The target was a transcriptional repressor from Bdellovibrionota.

Target sequence: MAMGKNCGHEHLTEAAAKDLLTEKGLNRTKVKIKILQILSESQKPLSVPEIHGKLDETCDVSTVFRSITQYKEKHLVHEVNLDEGFFRYELVQDKHDHHDHHHHHHHHVRCRVCGDIQSIEHCDLGPFEKAIAKLGFKDMEHRLEFTGVCSKCSKS

Starting minibinder: MKKEDKKFYDKLIKKADNDEELREDVKEFIKDHGGAEFAEYMLKVLKEQNPELKREVIELLSQ

Modelled complex:
């Protein structure tokens, strides 16, 4: 089962989370499964402490930290930097079987005043990627996040 | 950083004292999160709880 959107409208079932862990060669522990589900259900990327805070308080902090480290190494999650001095994490979106660059990536904007984080669903970087391909680059990746002042916090 | 986030990292650093693999992961995590405020907080906690790891982290940050 392919993952749905990472905007929080399509959540990972337990079975889908188990399949992801197996695909990446990771143990199918209850904590690992729950972390994947938490990330799939979240409306925004989460820091490691925020993920831990959504688990049973008895869950060991090192278990959560190691799980996120493993997910990053296995490309199950990617890091989101919103200029907070720490990284947040979200699930990598849909996989393609091709070398196709038509992956739908989530980008985020954080309000520098109130801290509100919103997702940007539409990203038209095609012209930039096409120009870079003309330079002979292949297997391109990009990282793009924004900060600004939201409408609620902006007065001029 | 929130008070709850600071508690999380405080506990994490304590556990790194007796776990070599965790120790290495924490060092790399601090290095990767090169924001001055986060690094300063982590070094403060390390001074109190794990001075040997603090020295290792300072070496990594100094390159």
């Amino acid at each position: 089962m392919a993952m749905g959107k990472n905007c929080g409208h399509e959540h990972l079932t337990e079975a889908a989370a188990k399949d992801l862990l197996t695909e990446k060669g990771l143990n199918r522990t209850k904590v690992k499964i729950k972390i994947l589900q938490i990330l799939s259900e979240s409306q925004k990327p989460l820091s490691v402490p925020e993920i831990h805070g959504k688990l049973d308080e008895t869950c060991d902090v090192s278990t959560v930290f190691r799980s996120i480290t493993q997910y990053k190494e296995k490309h199950l999650v990617h890091e989101v930097n919103l200029d907070e001095g720490f990284f947040r994490y979200e699930l990598v979106q849909d996989k393609h079987d091709h070398h196709d660059h038509h992956h739908h990536h989530h980008h985020h904007v954080r309000c520098r005043v109130c801290g509100d984080i919103q997702s940007i669903e539409h990203c038209d970087l095609g012209p930039f990627e096409k120009a870079i391909a003309k330079l002979g680059f292949k297997d391109m990746e990009h990282r793009l996040e924004f900060t600004g002042v939201c409408s609620k916090c902006s007065k001029s | 950083m929130k008070k709850e986030d600071k508690k999380f990292y405080d506990k994490l650093i304590k556990k790194a004292d007796n776990d070599e693999e965790l120790r290495e992961d924490v060092k790399e995590f601090i290095k990767d999160h090169g924001g001055a405020e986060f690094a300063e907080y982590m070094l403060k906690v390390l001074k109190e709880q794990n001075p040997e790891l603090k020295r290792e982290v300072i070496e990594l940050l100094s390159q």

All structures here were generated by computer, and the effects on binding were predicted from them rather than measured.

## Mutant 1: F8I

Phe8, on the binder's first helix, nestled among the target's Val48, Pro49, His52 and Val61. With F8I, binding was predicted to be far poorer than for the starting design, which remained the reference. No reliable bound arrangement emerged. The smaller, branched isoleucine probably could not cover the surface that the flat ring had spanned.

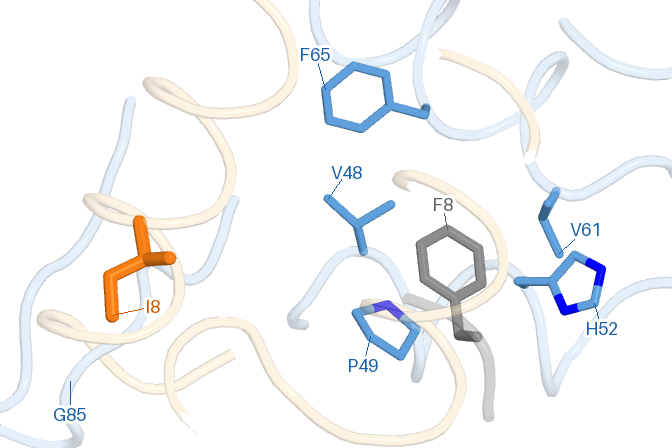
F8I overlaid on the reference pose, with the old side chain in gray, the new one in orange and target Val48, Pro49, His52 and Val61 among the residues in blue. The close-ups each come from a single predicted structure, whose polar contacts are dashed; the description keeps to bonds found in a majority of the models.

## Mutant 2: K11R

K11R replaced a first-helix lysine that lay against the target's Val61. Relative to the reference, it seemed to favor complex formation in the model, and this mutant became the new reference. Arg11 kept the contact, while binder Lys15 shifted its packing from target Val61 to Ser62. Arginine's broader tip may have covered the valine better while preserving the positive charge.

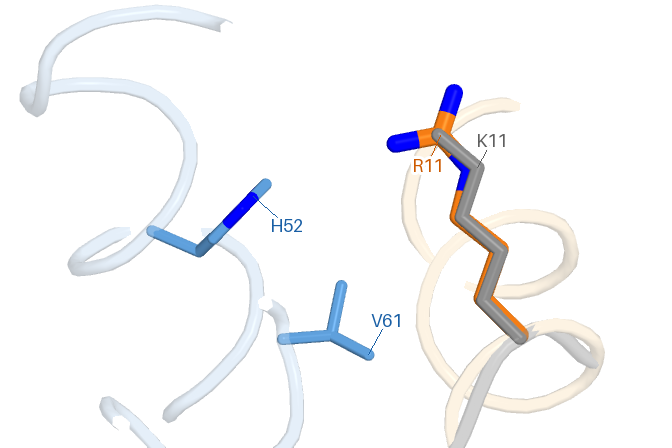
K11R beside target His52 and Val61.

## Mutant 3: L12R

The binder's Leu12, also on the first helix, pressed against target Val61, Ser62 and Phe65. The L12R replacement severely compromised predicted affinity. The binder could no longer be placed with confidence, plausibly because burying a charge against valine and phenylalanine is costly.

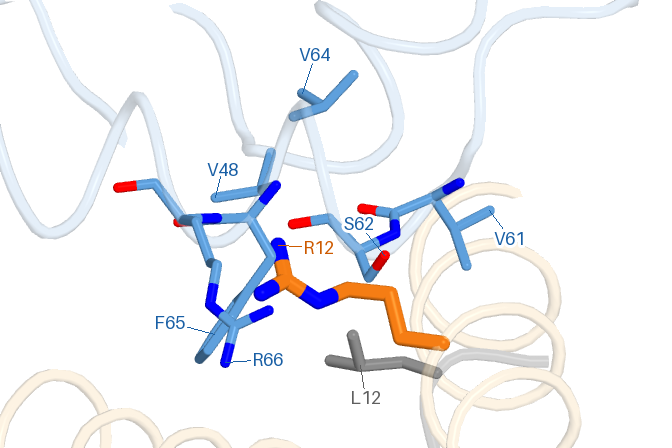
L12R overlaid on the reference pose, near target Val61, Ser62 and Phe65.

## Mutant 4: F38W

Phe38, on the binder's third helix, only grazed the target's Gly85. With F38W in place, binding was expected to be much weaker. Trp38 brushed target Gly85 and Phe86, and binder Lys15 came away from target Ser62. These small changes did not explain so large a drop.

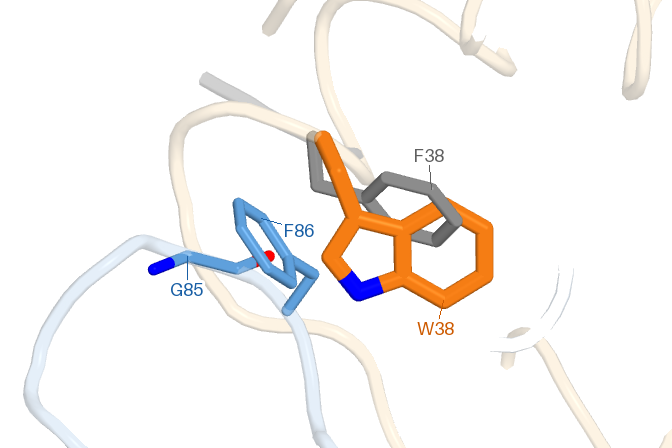
F38W beside target Gly85 and Phe86.

## Mutant 5: D5Q

D5Q lengthened and neutralized a first-helix side chain that rested on the target's Pro49. Compared with the reference, it was predicted to disfavor complex formation. Gln5 still touched Pro49, reached target Phe86 and hydrogen-bonded to target Ser47. Elsewhere, binder His33 gained a hydrogen bond to target Glu79, binder Lys15 moved from target Ser62 to Val61, and binder Asp25 left target Phe65. The new bonds may not have repaid the cost of rearranging the interface.

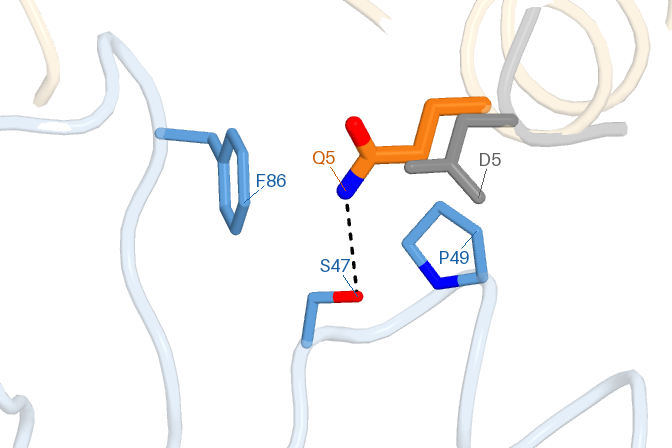
D5Q with target Ser47, Pro49 and Phe86.

## Mutant 6: D19W

Asp19, in the loop after the binder's first helix, formed a salt bridge with the target's Arg66. D19W sharply reduced computed affinity. The model found no convincing complex, perhaps because a bulky, neutral ring could neither supply the charge pairing nor fit easily into the turn.

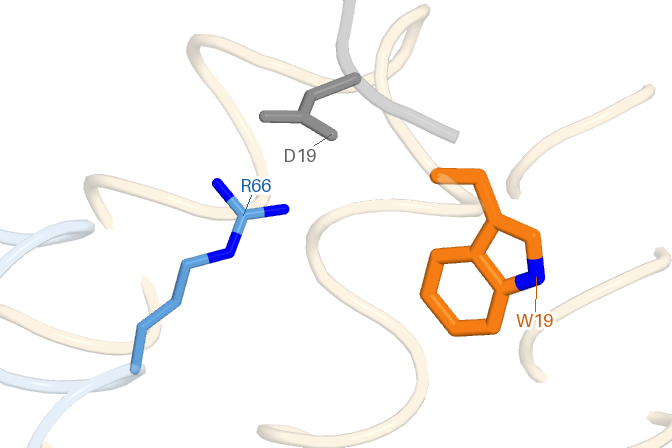
D19W overlaid on the reference pose, near target Arg66.

## Mutant 7: F29L

Phe29, on the binder's second helix, sat against the target's Phe65. Once F29L was made, binding was predicted to be poorer. Leu29 still reached Phe65, but binder Val26 lost touch with that ring, and binder Leu22 with target Arg66. The smaller side chain may have changed how the whole helix settled.

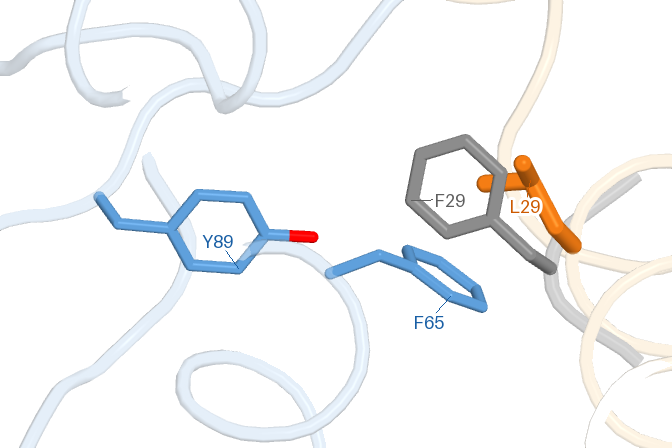
F29L with target Phe65 and Tyr89.

## Mutant 8: V26L

V26L enlarged another second-helix residue touching the target's Phe65. Against the reference, it appeared to promote the modelled complex, so it joined K11R in a new reference. Leu26 maintained the contact, although binder Lys15 stopped packing against target Ser62. Leucine's longer reach and greater preference for helices could both have helped.

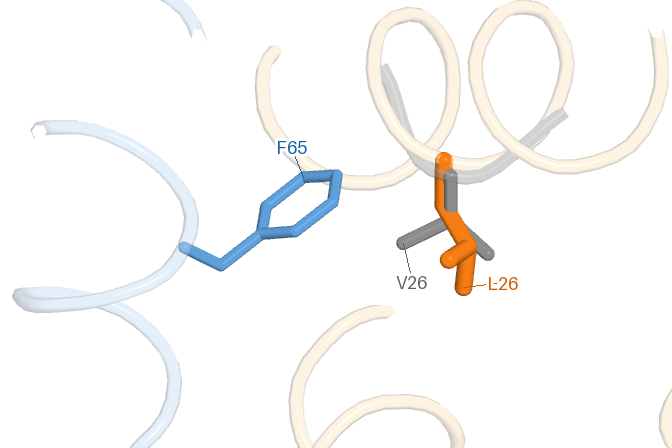
V26L beside target Phe65.

## Mutant 9: Y9R

The binder's Tyr9 leaned from the first helix onto the target's Pro49. The Y9R replacement cut predicted affinity drastically. There was no dependable pose to inspect, but aromatic rings stack well on proline, and a flexible, charged arginine was probably a poor substitute.

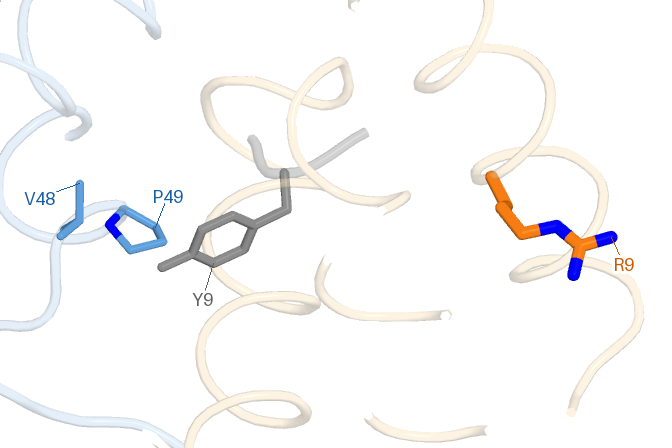
Y9R overlaid on the reference pose, near target Val48 and Pro49.

## Mutant 10: F29W

F29W put a larger ring where binder Phe29 met target Phe65. With this replacement, the expected binding was far poorer. Trp29 retained the contact and hydrogen-bonded to target Tyr89, and binder Glu21 reached target Arg66. However, a backbone hydrogen bond in the reference, between binder Gly35 and target Gly85, disappeared. The extra bulk may have pushed the binder out of position.

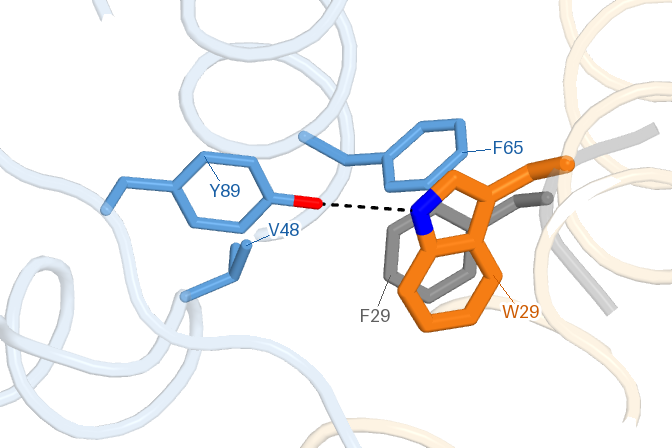
F29W with target Val48, Phe65 and Tyr89.

## Mutant 11: K2Y

Lys2, near the binder's N-terminus, made a salt bridge with the target's Glu50. Relative to the reference, K2Y strongly disfavored complex formation in the prediction. Tyr2 lay against target Phe86 instead, and the backbone bond to target Gly85 was lost. An aromatic contact apparently could not make up for these polar links.

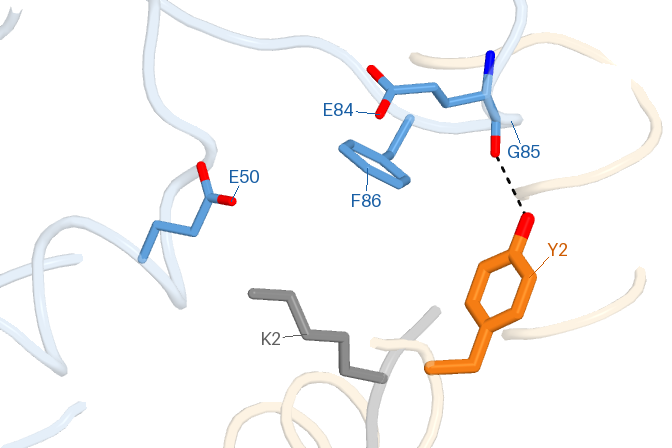
K2Y with target Glu50, Glu84, Gly85 and Phe86.

## Mutant 12: F29M

F29M exchanged the binder's Phe29 ring, which faced target Phe65, for a flexible chain. The replacement greatly lowered modelled affinity. Met29 still touched Phe65, but the backbone bond to target Gly85 went missing. Since leucine and tryptophan had also fallen short, the site seemed to prefer phenylalanine's particular size and shape.

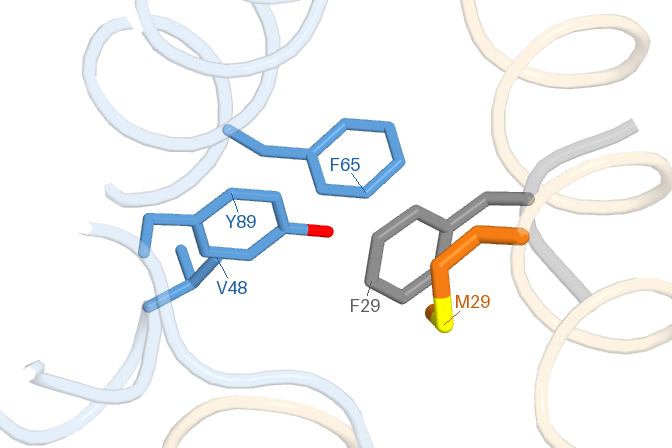
F29M with target Val48, Phe65 and Tyr89.

## Mutant 13: R11E

R11E reversed the charge of the binder arginine resting on target Val61. With glutamate there, binding was predicted to weaken. Glu11 kept the contact but sat close to the target's negative Asp60. Binder Asp25 picked up target Thr69, while the backbone bond to target Gly85 broke. Repulsion from Asp60, which neither lysine nor arginine would suffer, was a likely cause.

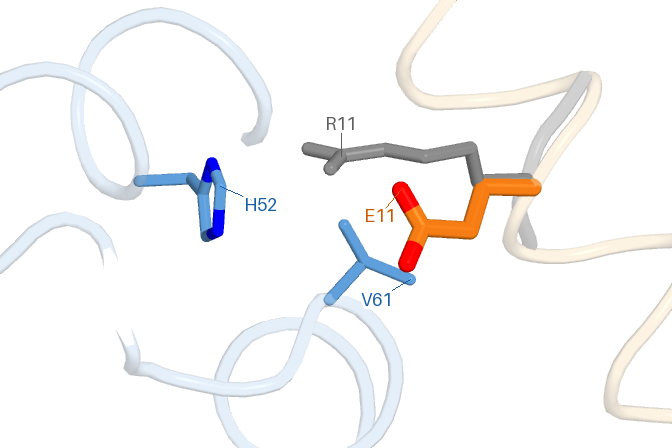
R11E beside target His52 and Val61.

## Mutant 14: Y9D

Y9D placed a short acid where binder Tyr9 covered target Pro49. Next to the reference, this mutant was computed to be much less inclined to form a complex. As with arginine, no trustworthy pose resulted. That opposite charges both fared badly pointed to the missing ring as the problem.

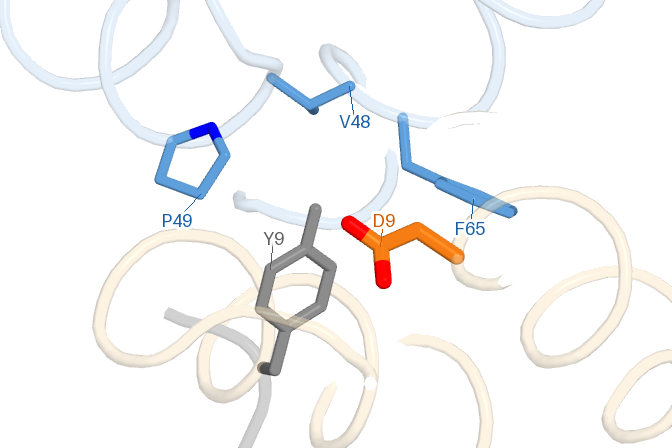
Y9D overlaid on the reference pose, near target Val48, Pro49 and Phe65.

## Mutant 15: E21Q

Glu21, on the binder's second helix, made only glancing contact with the target's Arg66. E21Q left predicted affinity about the same and was not carried forward. Gln21 had no consistent partner on the target, suggesting that this position contributed little in that reference.

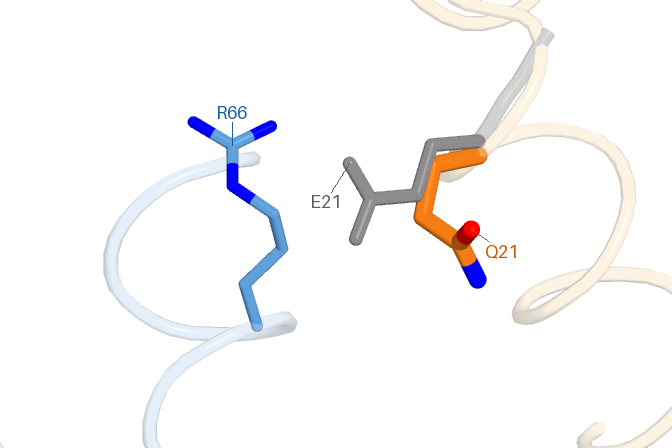
E21Q near target Arg66.

## Mutant 16: L26M

The binder's Leu26 lay alongside target Phe65. With L26M, binding was expected to be poorer. Met26 held that contact, but the backbone bond to target Gly85 was absent. Leucine may have offered the best compromise, reaching farther than valine with less flexibility to give up than methionine.

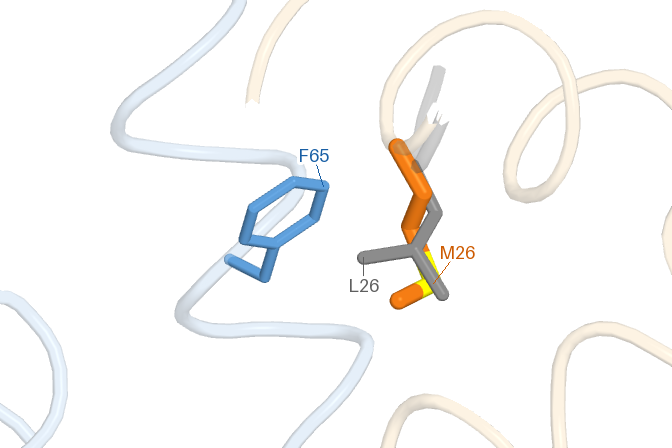
L26M beside target Phe65.

## Mutant 17: K15E

Lys15, late in the binder's first helix, touched the target's Asp60 and formed a salt bridge with it. Compared with the reference, K15E seemed to hinder complex formation in the model. Glu15 gained a hydrogen bond to target Ser62 but brought a negative charge near Asp60, and the backbone bond to target Gly85 was lost. As at position 11, repulsion probably contributed.

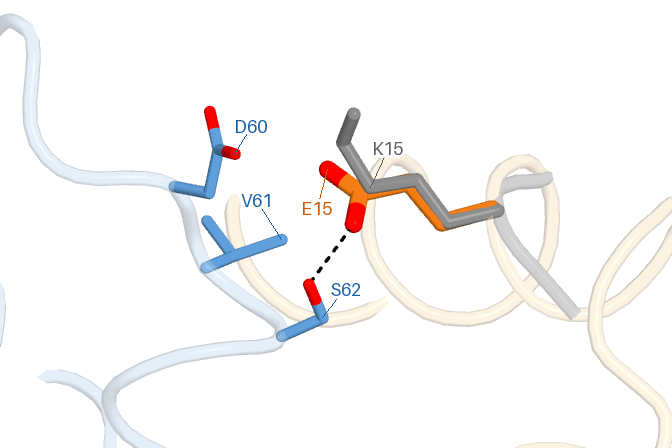
K15E with target Asp60, Val61 and Ser62.

## Mutant 18: H33G

In the reference, His33 on the binder's second helix fitted against target Lys72, Glu79, Phe87 and Tyr89, hydrogen-bonding to all but Phe87. H33G took a heavy toll on predicted affinity. Gly33 scarcely reached Phe87, and the backbone bond to target Gly85 vanished. Losing the side chain's network was the likely reason, though glycine may also have loosened the helix.

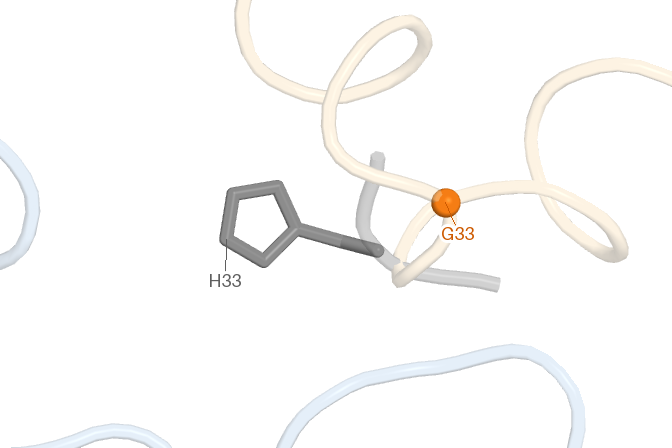
H33G, with the reference binder overlaid on the mutant's pose and no target residue close enough to be drawn.

## Mutant 19: D25L

The binder's Asp25 sat on the second helix against target Phe65. With D25L, binding was predicted to be better, and the mutant became the reference. Leu25 met the same ring, and binder Glu21 gained a salt bridge with target Arg66. A nonpolar side chain probably suited Phe65 better than an acid did, and removing a nearby negative charge may have helped Glu21 settle beside the arginine.

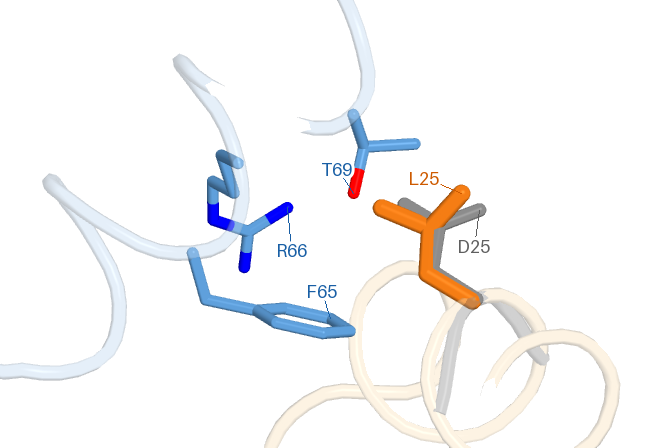
D25L with target Phe65, Arg66 and Thr69.

## What this target wants

The best design combined K11R, D25L and V26L. It had a confidently modelled interface and was predicted to bind far better than the starting minibinder.

Final sequence: MKKEDKKFYDRLIKKADNDEELRELLKEFIKDHGGAEFAEYMLKVLKEQNPELKREVIELLSQ

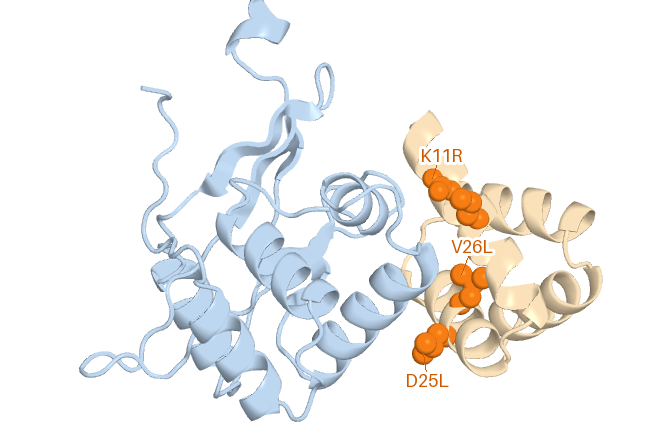
The final complex, with the target in pale blue, the binder in pale orange and the K11R, D25L and V26L side chains as orange spheres.

The predictions favored a closely fitted nonpolar core over the target's Pro49, Val61 and Phe65. On the binder's first helix, that meant aromatic rings at positions 8 and 9 and leucine at 12. On the second, it meant phenylalanine at 29 and leucines at 25 and 26, alongside Leu22, which was never varied. Leu26 was not among the final model's direct contacts, so part of its benefit may have been structural.

Around that core, the predictions favored complementary charges: binder Lys2 with target Glu50, binder Lys15 with target Asp60, and binder Asp19 with target Arg66, joined in the final design by binder Glu21. Arginine was the preferred residue tried at binder position 11, and Asp5 and His33 were better kept.

They disfavored charges at binder positions 9 and 12, acids near the target's Asp60, smaller or more flexible substitutes for the core rings, and tryptophan at binder positions 19, 29 and 38. An added hydrogen bond was no guarantee of better predicted binding when it came at the expense of fit or charge pairing.